# Shaping a minibinder against a YtkA-like domain

The target was a YtkA-like domain-containing protein from a Campylobacterales bacterium, and the sequence used may be just one domain of it.

Target sequence: MFDKHYTIELKNVKELKLPAKYQNVYAKRSLQNPIELKDGNNSFSYSITQKDGNVVPTAQVDFLLTRPHTRVDDQLEQNVTLSNNLYVTKPMVIDKEGRYTLQLKVTIGKLIGYLETAAYLKK

The site combined a short helical stretch, parts of two strands and several loops. Facing it was a helical minibinder of 86 residues.

Starting binder: MKFSEEYLKAAFKLYEIAEFMDEKDAKTLLKMFIKLVKSDANISEKTAKRLDEILEEIENSDEIDYDSVLDIFEFLIFSLDREEEQ

Predicted complex (target, then binder):
């Protein structure tokens, strides 16, 4: 229902590619490479648009940065603000090597959409 | 790189079956796998210390999901890449 009307996209990120010998393994299984995180401050930018490409200015956007093994390092931002046609999180410090999940919840009226993105900090 | 290839193979197989396991079984299997990798005399001290941290996180976790398997797999891949560059 949400997807019929709206598109959520994470912007301005770089894919962290596995070494060449493992890239086919991920591709054959339709696994996405994680995005690359910075050691230190990270900010995440999301585009939320209607089918016609116009930005949705009135979305309620909640963002969670979490890890697979624990909740003690969770960083939640509710009511992410719109800036220059992108919903941009506040800076979040990331300093542990490993895999993270970016979880976005977007509410527009009665409709709720989600986007999950794998990310990795390599040290 | 002797340690890496059999362990990467095993980690990938764990990933393939993890979606068919319940959370408790996945946790048990992940802990067994991590302990096996740590027992190998050929891994670096840096890799062993990081595996200790991951093992402790898993022990203290209320939740384990299939991303936990991917975390371990990706860590082992990138650790081997770093060791080859040294």
């Amino acid at each position: 229902m949400f997807d019929k009307h709206y598109t959520i996209e994470l912007k301005n990120v770089k894919e962290l590619k596995l070494p060449a010998k493992y890239q086919n393994v991920y591709a054959k299984r339709s696994l996405q490479n994680p995005i690359e995180l910075k050691d230190g401050n990270n900010s995440f930018s999301y585009s939320i648009t209607q089918k016609d490409g116009n930005v949705v200015p009135t979305a309620q956007v909640d963002f969670l940065l979490t890890r697979p093994h624990t909740r003690v390092d969770d960083q939640l931002e509710q009511n992410v603000t719109l800036s220059n046609n992108l919903y941009v999180t506040k800076p979040m410090v990331i300093d542990k090597e490993g895999r993270y999940t970016l979880q976005l919840k977007v509410t527009i009226g009665k409709l709720i959409g989600y986007l999950e993105t794998a990310a990795y900090l390599k040290k | 790189m002797k340690f890496s290839e059999e362990y990467l193979k095993a980690a990938f197989k764990l990933y393939e079956i993890a979606e068919f396991m319940d959370e408790k079984d996945a946790k048990t299997l992940l802990k067994m796998f991590i302990k096996l990798v740590k027992s190998d005399a050929n891994i670096s001290e840096k890799t062993a210390k990081r595996l200790d941290e991951i093992l402790e996180e898993i022990e203290n976790s209320d939740e384990i999901d299939y991303d936990s398997v991917l975390d371990i797999f990706e860590f082992l891949i990138f650790s081997l890449d770093r060791e080859e560059e040294q």

Every structure and binding effect here was a prediction, obtained by evaluating computer-modelled interfaces rather than by experiment.

The binder's first helix lay against target Tyr22, Val25, Arg29 and Leu31, and its third met the loop bearing target His69. The fourth ran from that loop, past target Arg99 and Tyr120, to Leu16 and Leu18. Each variant was made from the best design so far and compared with it.

## The His69 loop and the fourth helix

S68A left predicted binding about the same. Binder Ser68 had hydrogen-bonded to the backbone of target Pro68, whereas alanine packed against Pro68 and His69. Binder Asp65 gained a backbone hydrogen bond to Pro68 while Ser61 lost its bond to His69. The exchanges seemed to cancel, and the starting design stayed.

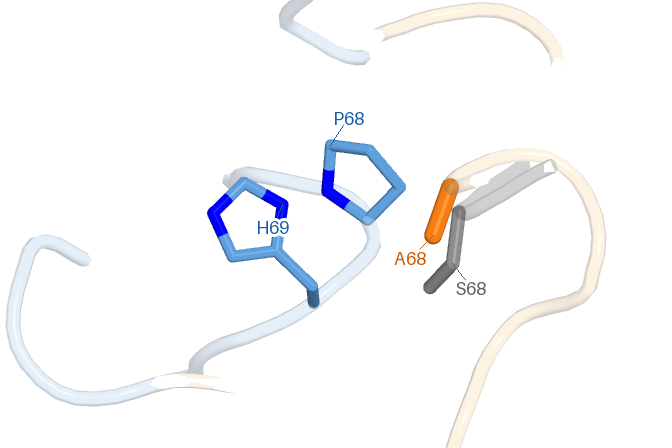
S68A beside target Pro68 and His69, with the old side chain in gray, the new one in orange and target residues in blue. Only one of the repeated predictions is pictured each time, with dashes for its possible hydrogen bonds; the text follows the consensus of the predictions, so the two can differ.

I54L/E57H/S61N/D71W was strongly disfavored by the calculation and gave no reliable pose. Binder Glu57 had formed a salt bridge with target Arg67, and all four original residues had been at or near His69. Asp71 had also hydrogen-bonded to the backbone of target Arg99. Tryptophan may have been too bulky there, but no mutation could be singled out.

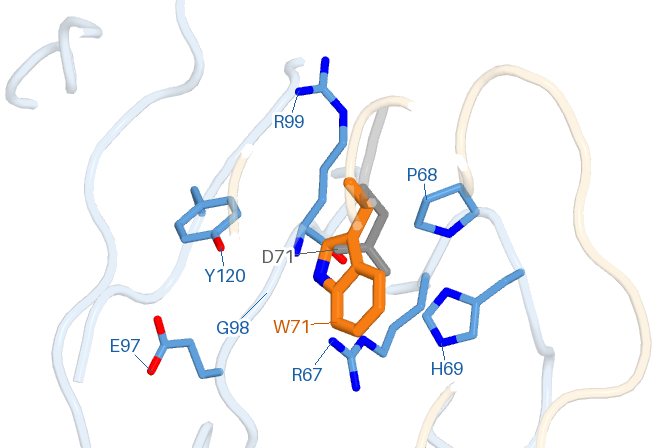
D71W among target Arg67, Pro68, His69, Glu97, Arg99 and Tyr120.

E74D made predicted binding much weaker, with no dependable placement of the binder. Its Glu74 had hydrogen-bonded to target Tyr26, paired with Arg99 and packed on Tyr120. Aspartate keeps the charge but is one carbon shorter, suggesting that reach mattered.

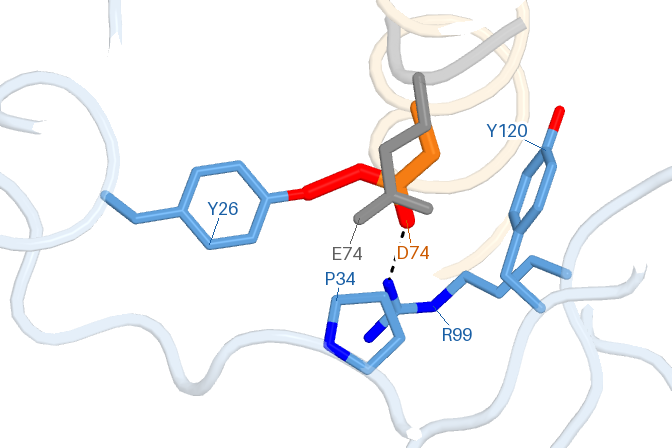
E74D with target Tyr26, Pro34, Arg99 and Tyr120.

With F78D, predicted binding also fell sharply and the pose became uncertain. Binder Phe78 had rested against target Leu16, Leu18, Tyr120 and Lys122. A small, charged group would cover this largely greasy patch poorly and be costly to withdraw from water.

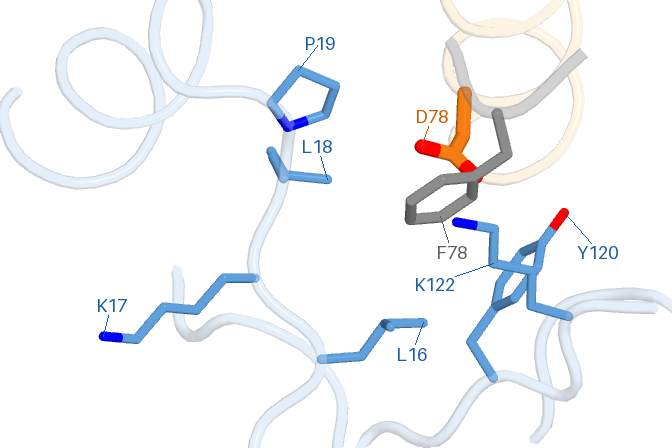
F78D laid onto the earlier design's pose, near target Leu16, Leu18, Tyr120 and Lys122.

## The first helix and the surface near Glu97

L8A gave stronger predicted binding and became the best design so far. Binder Leu8 had packed on target Tyr22, which alanine only grazed, while binder Leu70 gained contact with target Tyr26. The smaller side chain perhaps let neighboring parts settle closer.

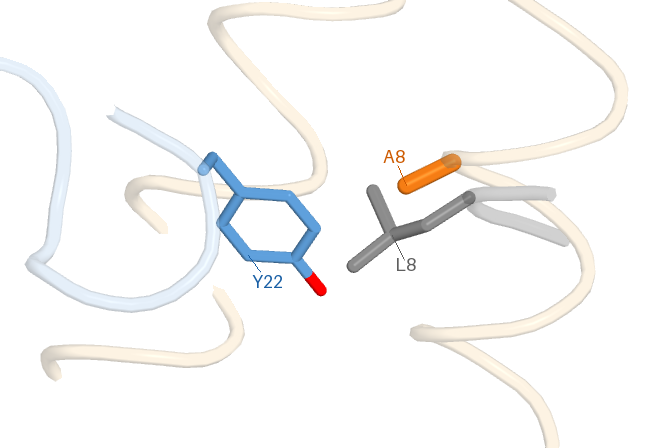
L8A next to target Tyr22.

F75M was favored by the calculation and carried forward too. Binder Phe75 had packed on target Glu97 and hydrogen-bonded through its backbone to Tyr120; methionine merely brushed Tyr120. Meanwhile, binder Lys46 and Arg50 formed salt bridges with Glu97, so the gain may have been indirect.

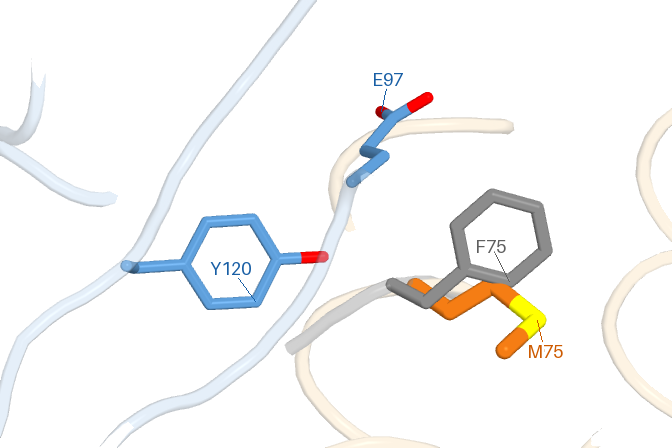
F75M with target Glu97 and Tyr120.

For F12A, predicted binding was far weaker, and no convincing pose emerged. Binder Phe12 had by then spanned target Val25, Tyr26, Arg29 and Leu31. A methyl group cannot cover that surface, so the ring probably anchored the first helix.

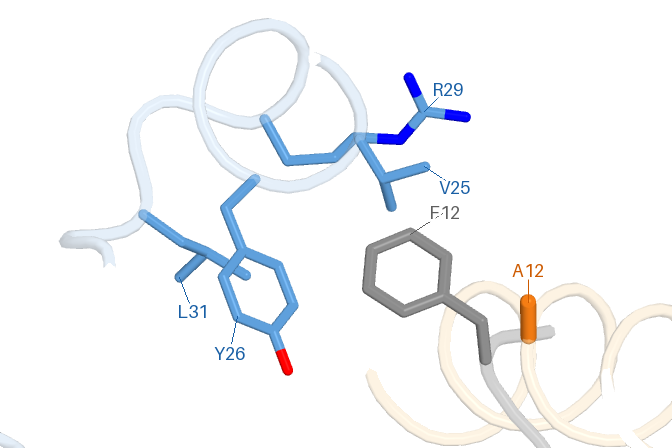
F12A laid onto the earlier design's pose, facing target Val25, Tyr26, Arg29 and Leu31.

K9E/I54Y/S68A/M75Y strengthened predicted binding, and all four mutations were kept. Binder position 9 went from no steady contact to skimming target Tyr22. Tyr54 packed on target His69 as isoleucine had, Ala68 traded a hydrogen bond to His69 for packing on Pro68 and His69, and Tyr75 packed on Glu97. Binder Ser61, Ile64 and Asp65 also gained contacts with the His69 loop. A closer fit there may have helped, though no single mutation could be credited, and S68A alone had earlier been neutral.

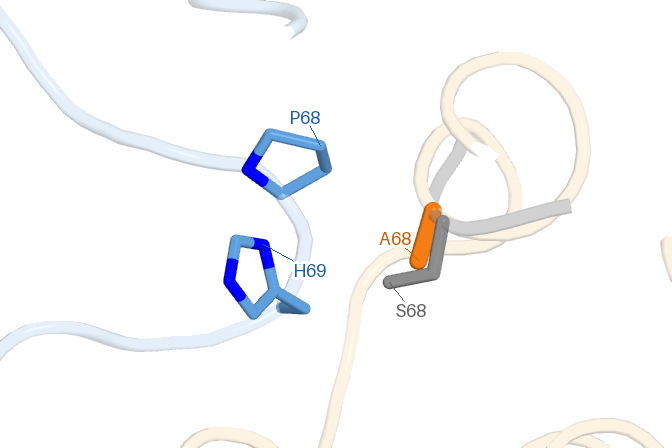
S68A against target Pro68 and His69.

R50D/E57V/F73L/F78I was heavily disfavored by the calculation, leaving no trustworthy pose. Binder Arg50 had hydrogen-bonded to the backbone of target Glu97, and Glu57 had paired with Arg67 and Lys96. Phe73 had covered target Tyr22, Val25 and Tyr26, and Phe78 the patch around Leu18. Losing both rings and those charge pairs could explain the result, but their shares were unknown.

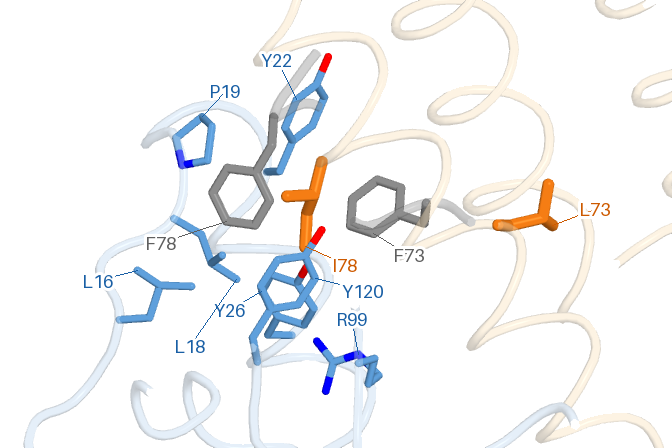
F78I and F73L near target Leu16, Leu18, Pro19, Tyr22, Tyr26 and Tyr120.

## Around the rim

K27R produced much weaker predicted binding. Neither side chain at this position in the binder's second helix made steady contact with the target. Elsewhere, binder Glu5, Ile58 and Asp67 lost packing on target Lys21, His69 and Arg99, respectively. The contacts did not explain why so mild a swap had so large an effect.

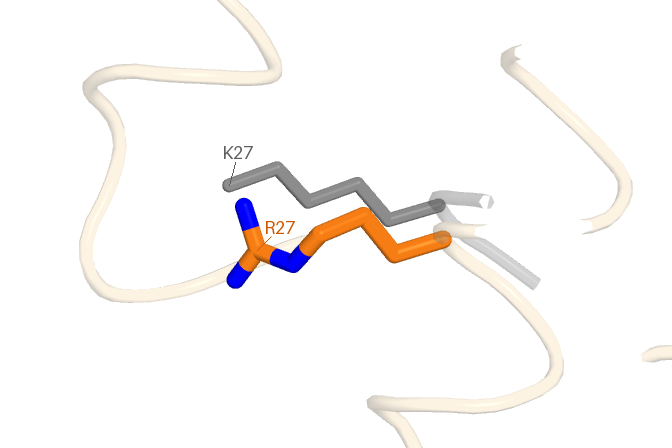
K27R, with no target residue close enough to be drawn.

L80Q weakened predicted binding. Binder Leu80 had only glanced against target Tyr22, and glutamine made no lasting contact. Binder Leu70 also lost its packing on target Tyr26, and Asp71 exchanged a salt bridge with Arg67 for a hydrogen bond to His69. The leucine may have helped hold the fourth helix in position.

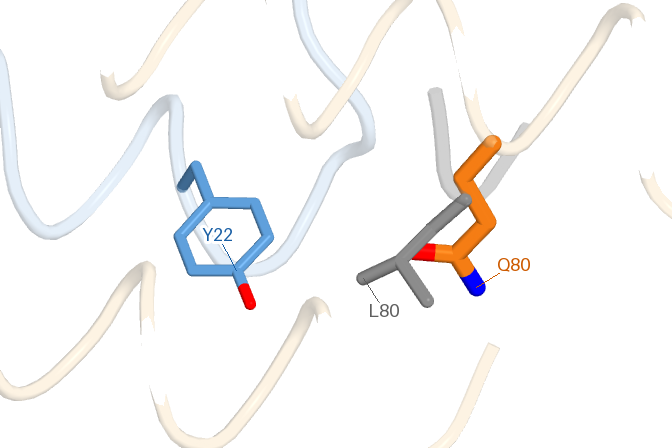
L80Q beside target Tyr22.

The calculation favored R50V, which became the best design so far. Binder Arg50 had hydrogen-bonded to the backbone of target Glu97, whereas valine had no steady partner, and binder Glu57 moved its packing from target His69 to Thr70. These changes offered no clear reason, although in the starting design Arg50 had sat near the like charge of target Arg67.

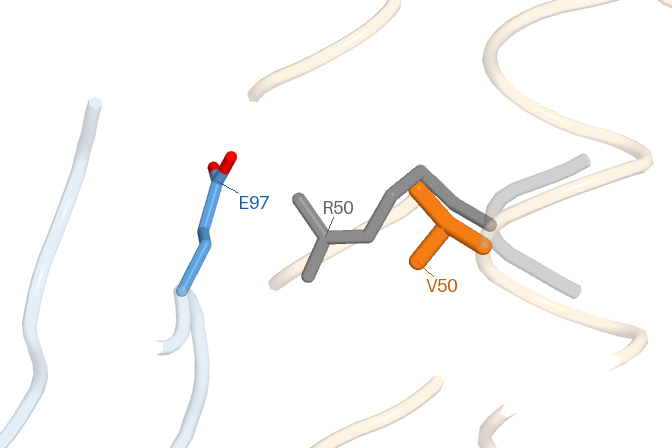
R50V near target Glu97.

## The His69 loop and the Leu18 patch

A68N was strongly disfavored by the calculation. Binder Ala68 had packed on target Pro68 and His69; asparagine hydrogen-bonded to His69 and packed on it, but lost Pro68. The pose shifted, taking binder Phe12 off target Tyr26 and Arg29 and breaking the salt bridge from binder Glu16 to Arg29. A spot that accepted serine or alanine seemed too tight for an amide.

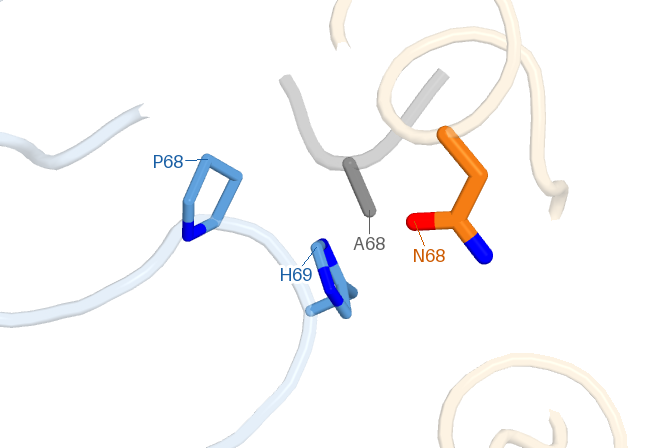
A68N with target Pro68 and His69.

Predicted binding was weaker with F78Y. Tyrosine touched the same target residues as phenylalanine: Leu16, Leu18, Pro19, Tyr120 and Lys122. Binder Phe73, however, lost contact with target Tyr22. The added hydroxyl may have suited the nonpolar patch poorly or nudged the helix.

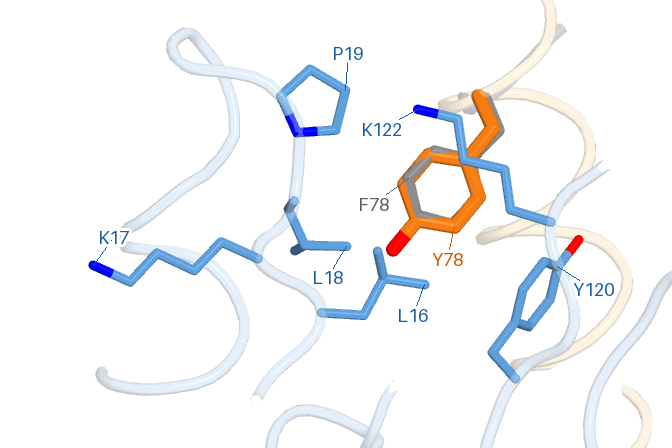
F78Y against target Leu16, Leu18, Pro19, Tyr120 and Lys122.

E57D was disfavored by the calculation as well. Like binder Glu57, aspartate hydrogen-bonded to target His69 and packed on Thr70. It added packing on His69 and avoided the like charge of target Asp73, but lost the salt bridge with Lys96. That longer reach was plausibly worth more.

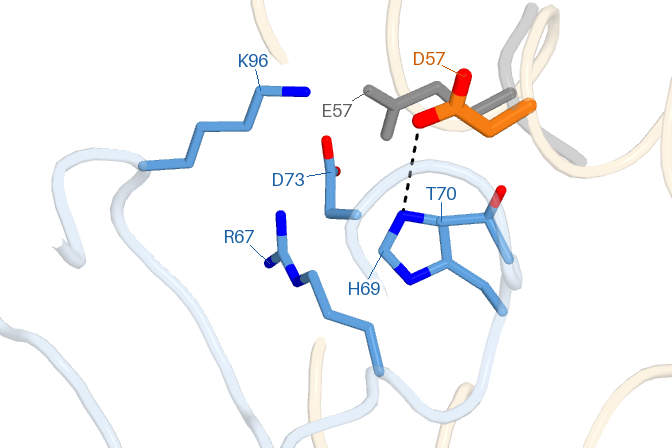
E57D among target Arg67, His69, Thr70, Asp73 and Lys96.

S61L/A68F/I77M/R82D led to far weaker predicted binding. Binder Leu61 lacked serine's hydrogen bond to the backbone of target His69, and Phe68 kept His69 but lost Pro68. Met77 gave up target Pro19 for Tyr26, while Asp82 paired with Lys122 in place of arginine's links to Glu97 and Lys123. Binder Tyr54 also came off His69. Crowding at position 68 would fit the asparagine result, but was not isolated here.

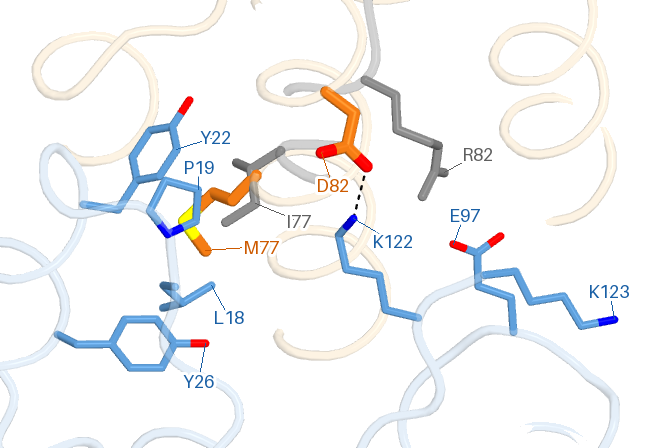
I77M and R82D near target Leu18, Pro19, Tyr22, Tyr26, Glu97, Lys122 and Lys123.

## The second helix and the charged contacts

L36E sharply weakened predicted binding and left the pose unresolved. Binder Leu36, in the second helix, had made no steady contact with the target. If it supported the binder's own core, a charge there could have disturbed the fold.

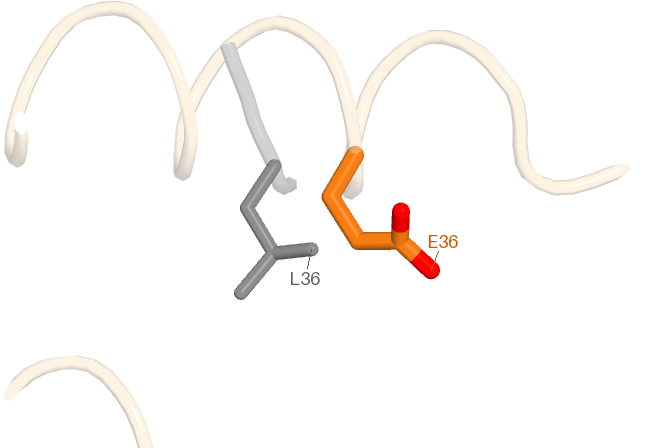
L36E, with no target residue near enough to appear.

E5N/E57D/D67N/I77E was greatly disfavored by the calculation, with no credible pose. Binder Glu5, Glu57 and Asp67 had formed salt bridges with target Lys21, Lys96 and Arg99, respectively, and Ile77 had packed on Leu18, Pro19 and Tyr22. The variant neutralized or shortened those acids and aimed a charge at a nonpolar surface. Only E57D had been tried alone, with a smaller loss, so the others probably contributed.

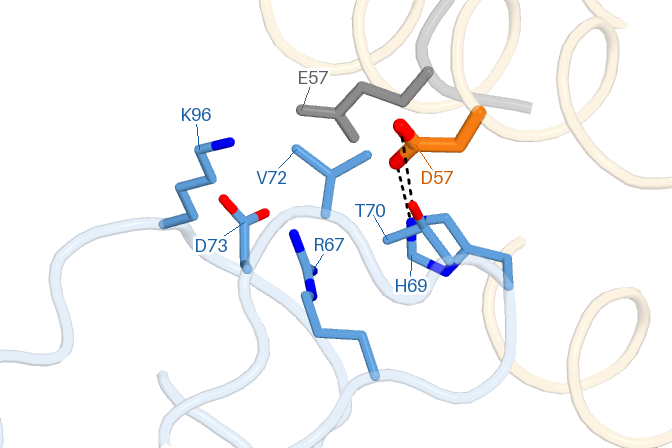
E57D with target Arg67, His69, Thr70, Val72, Asp73 and Lys96.

## The whole interface

The best design overall was the R50V variant, carrying L8A/K9E/R50V/I54Y/S68A/F75Y relative to the start. Its predicted binding was much stronger than the starting design's, and its interface was modelled with confidence.

Final binder: MKFSEEYAEAAFKLYEIAEFMDEKDAKTLLKMFIKLVKSDANISEKTAKVLDEYLEEIENSDEIDYDAVLDIFEYLIFSLDREEEQ

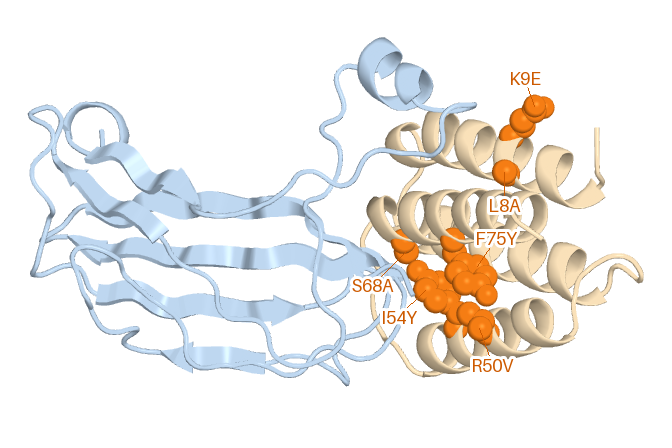
The final complex, with the target in pale blue, the binder in pale orange and the side chains that differ from the start as orange spheres.

For this target, the predictions favored a binder with phenylalanine at position 12, across target Val25, Tyr26, Arg29 and Leu31, and at position 78, on the Leu18 patch, where even tyrosine fell short. Binder Phe73 and Ile77 added nonpolar cover around target Tyr22, although neither was tested alone. Glutamate was preferred to aspartate at binder position 74, reaching target Tyr26 and Arg99, and at 57, reaching Lys96.

Beside target Pro68 and His69, the calculation favored a small alanine or serine at binder position 68. It also preferred alanine to leucine at 8 and valine to arginine at 50, and accepted methionine or, in combination, tyrosine at 75. The changes it argued against were shortening the glutamates at 57 and 74, enlarging residue 68, putting polar groups on the nonpolar patches, and assuming that binder residues with little or no target contact, such as Lys27, Leu36 and Leu80, were free to change.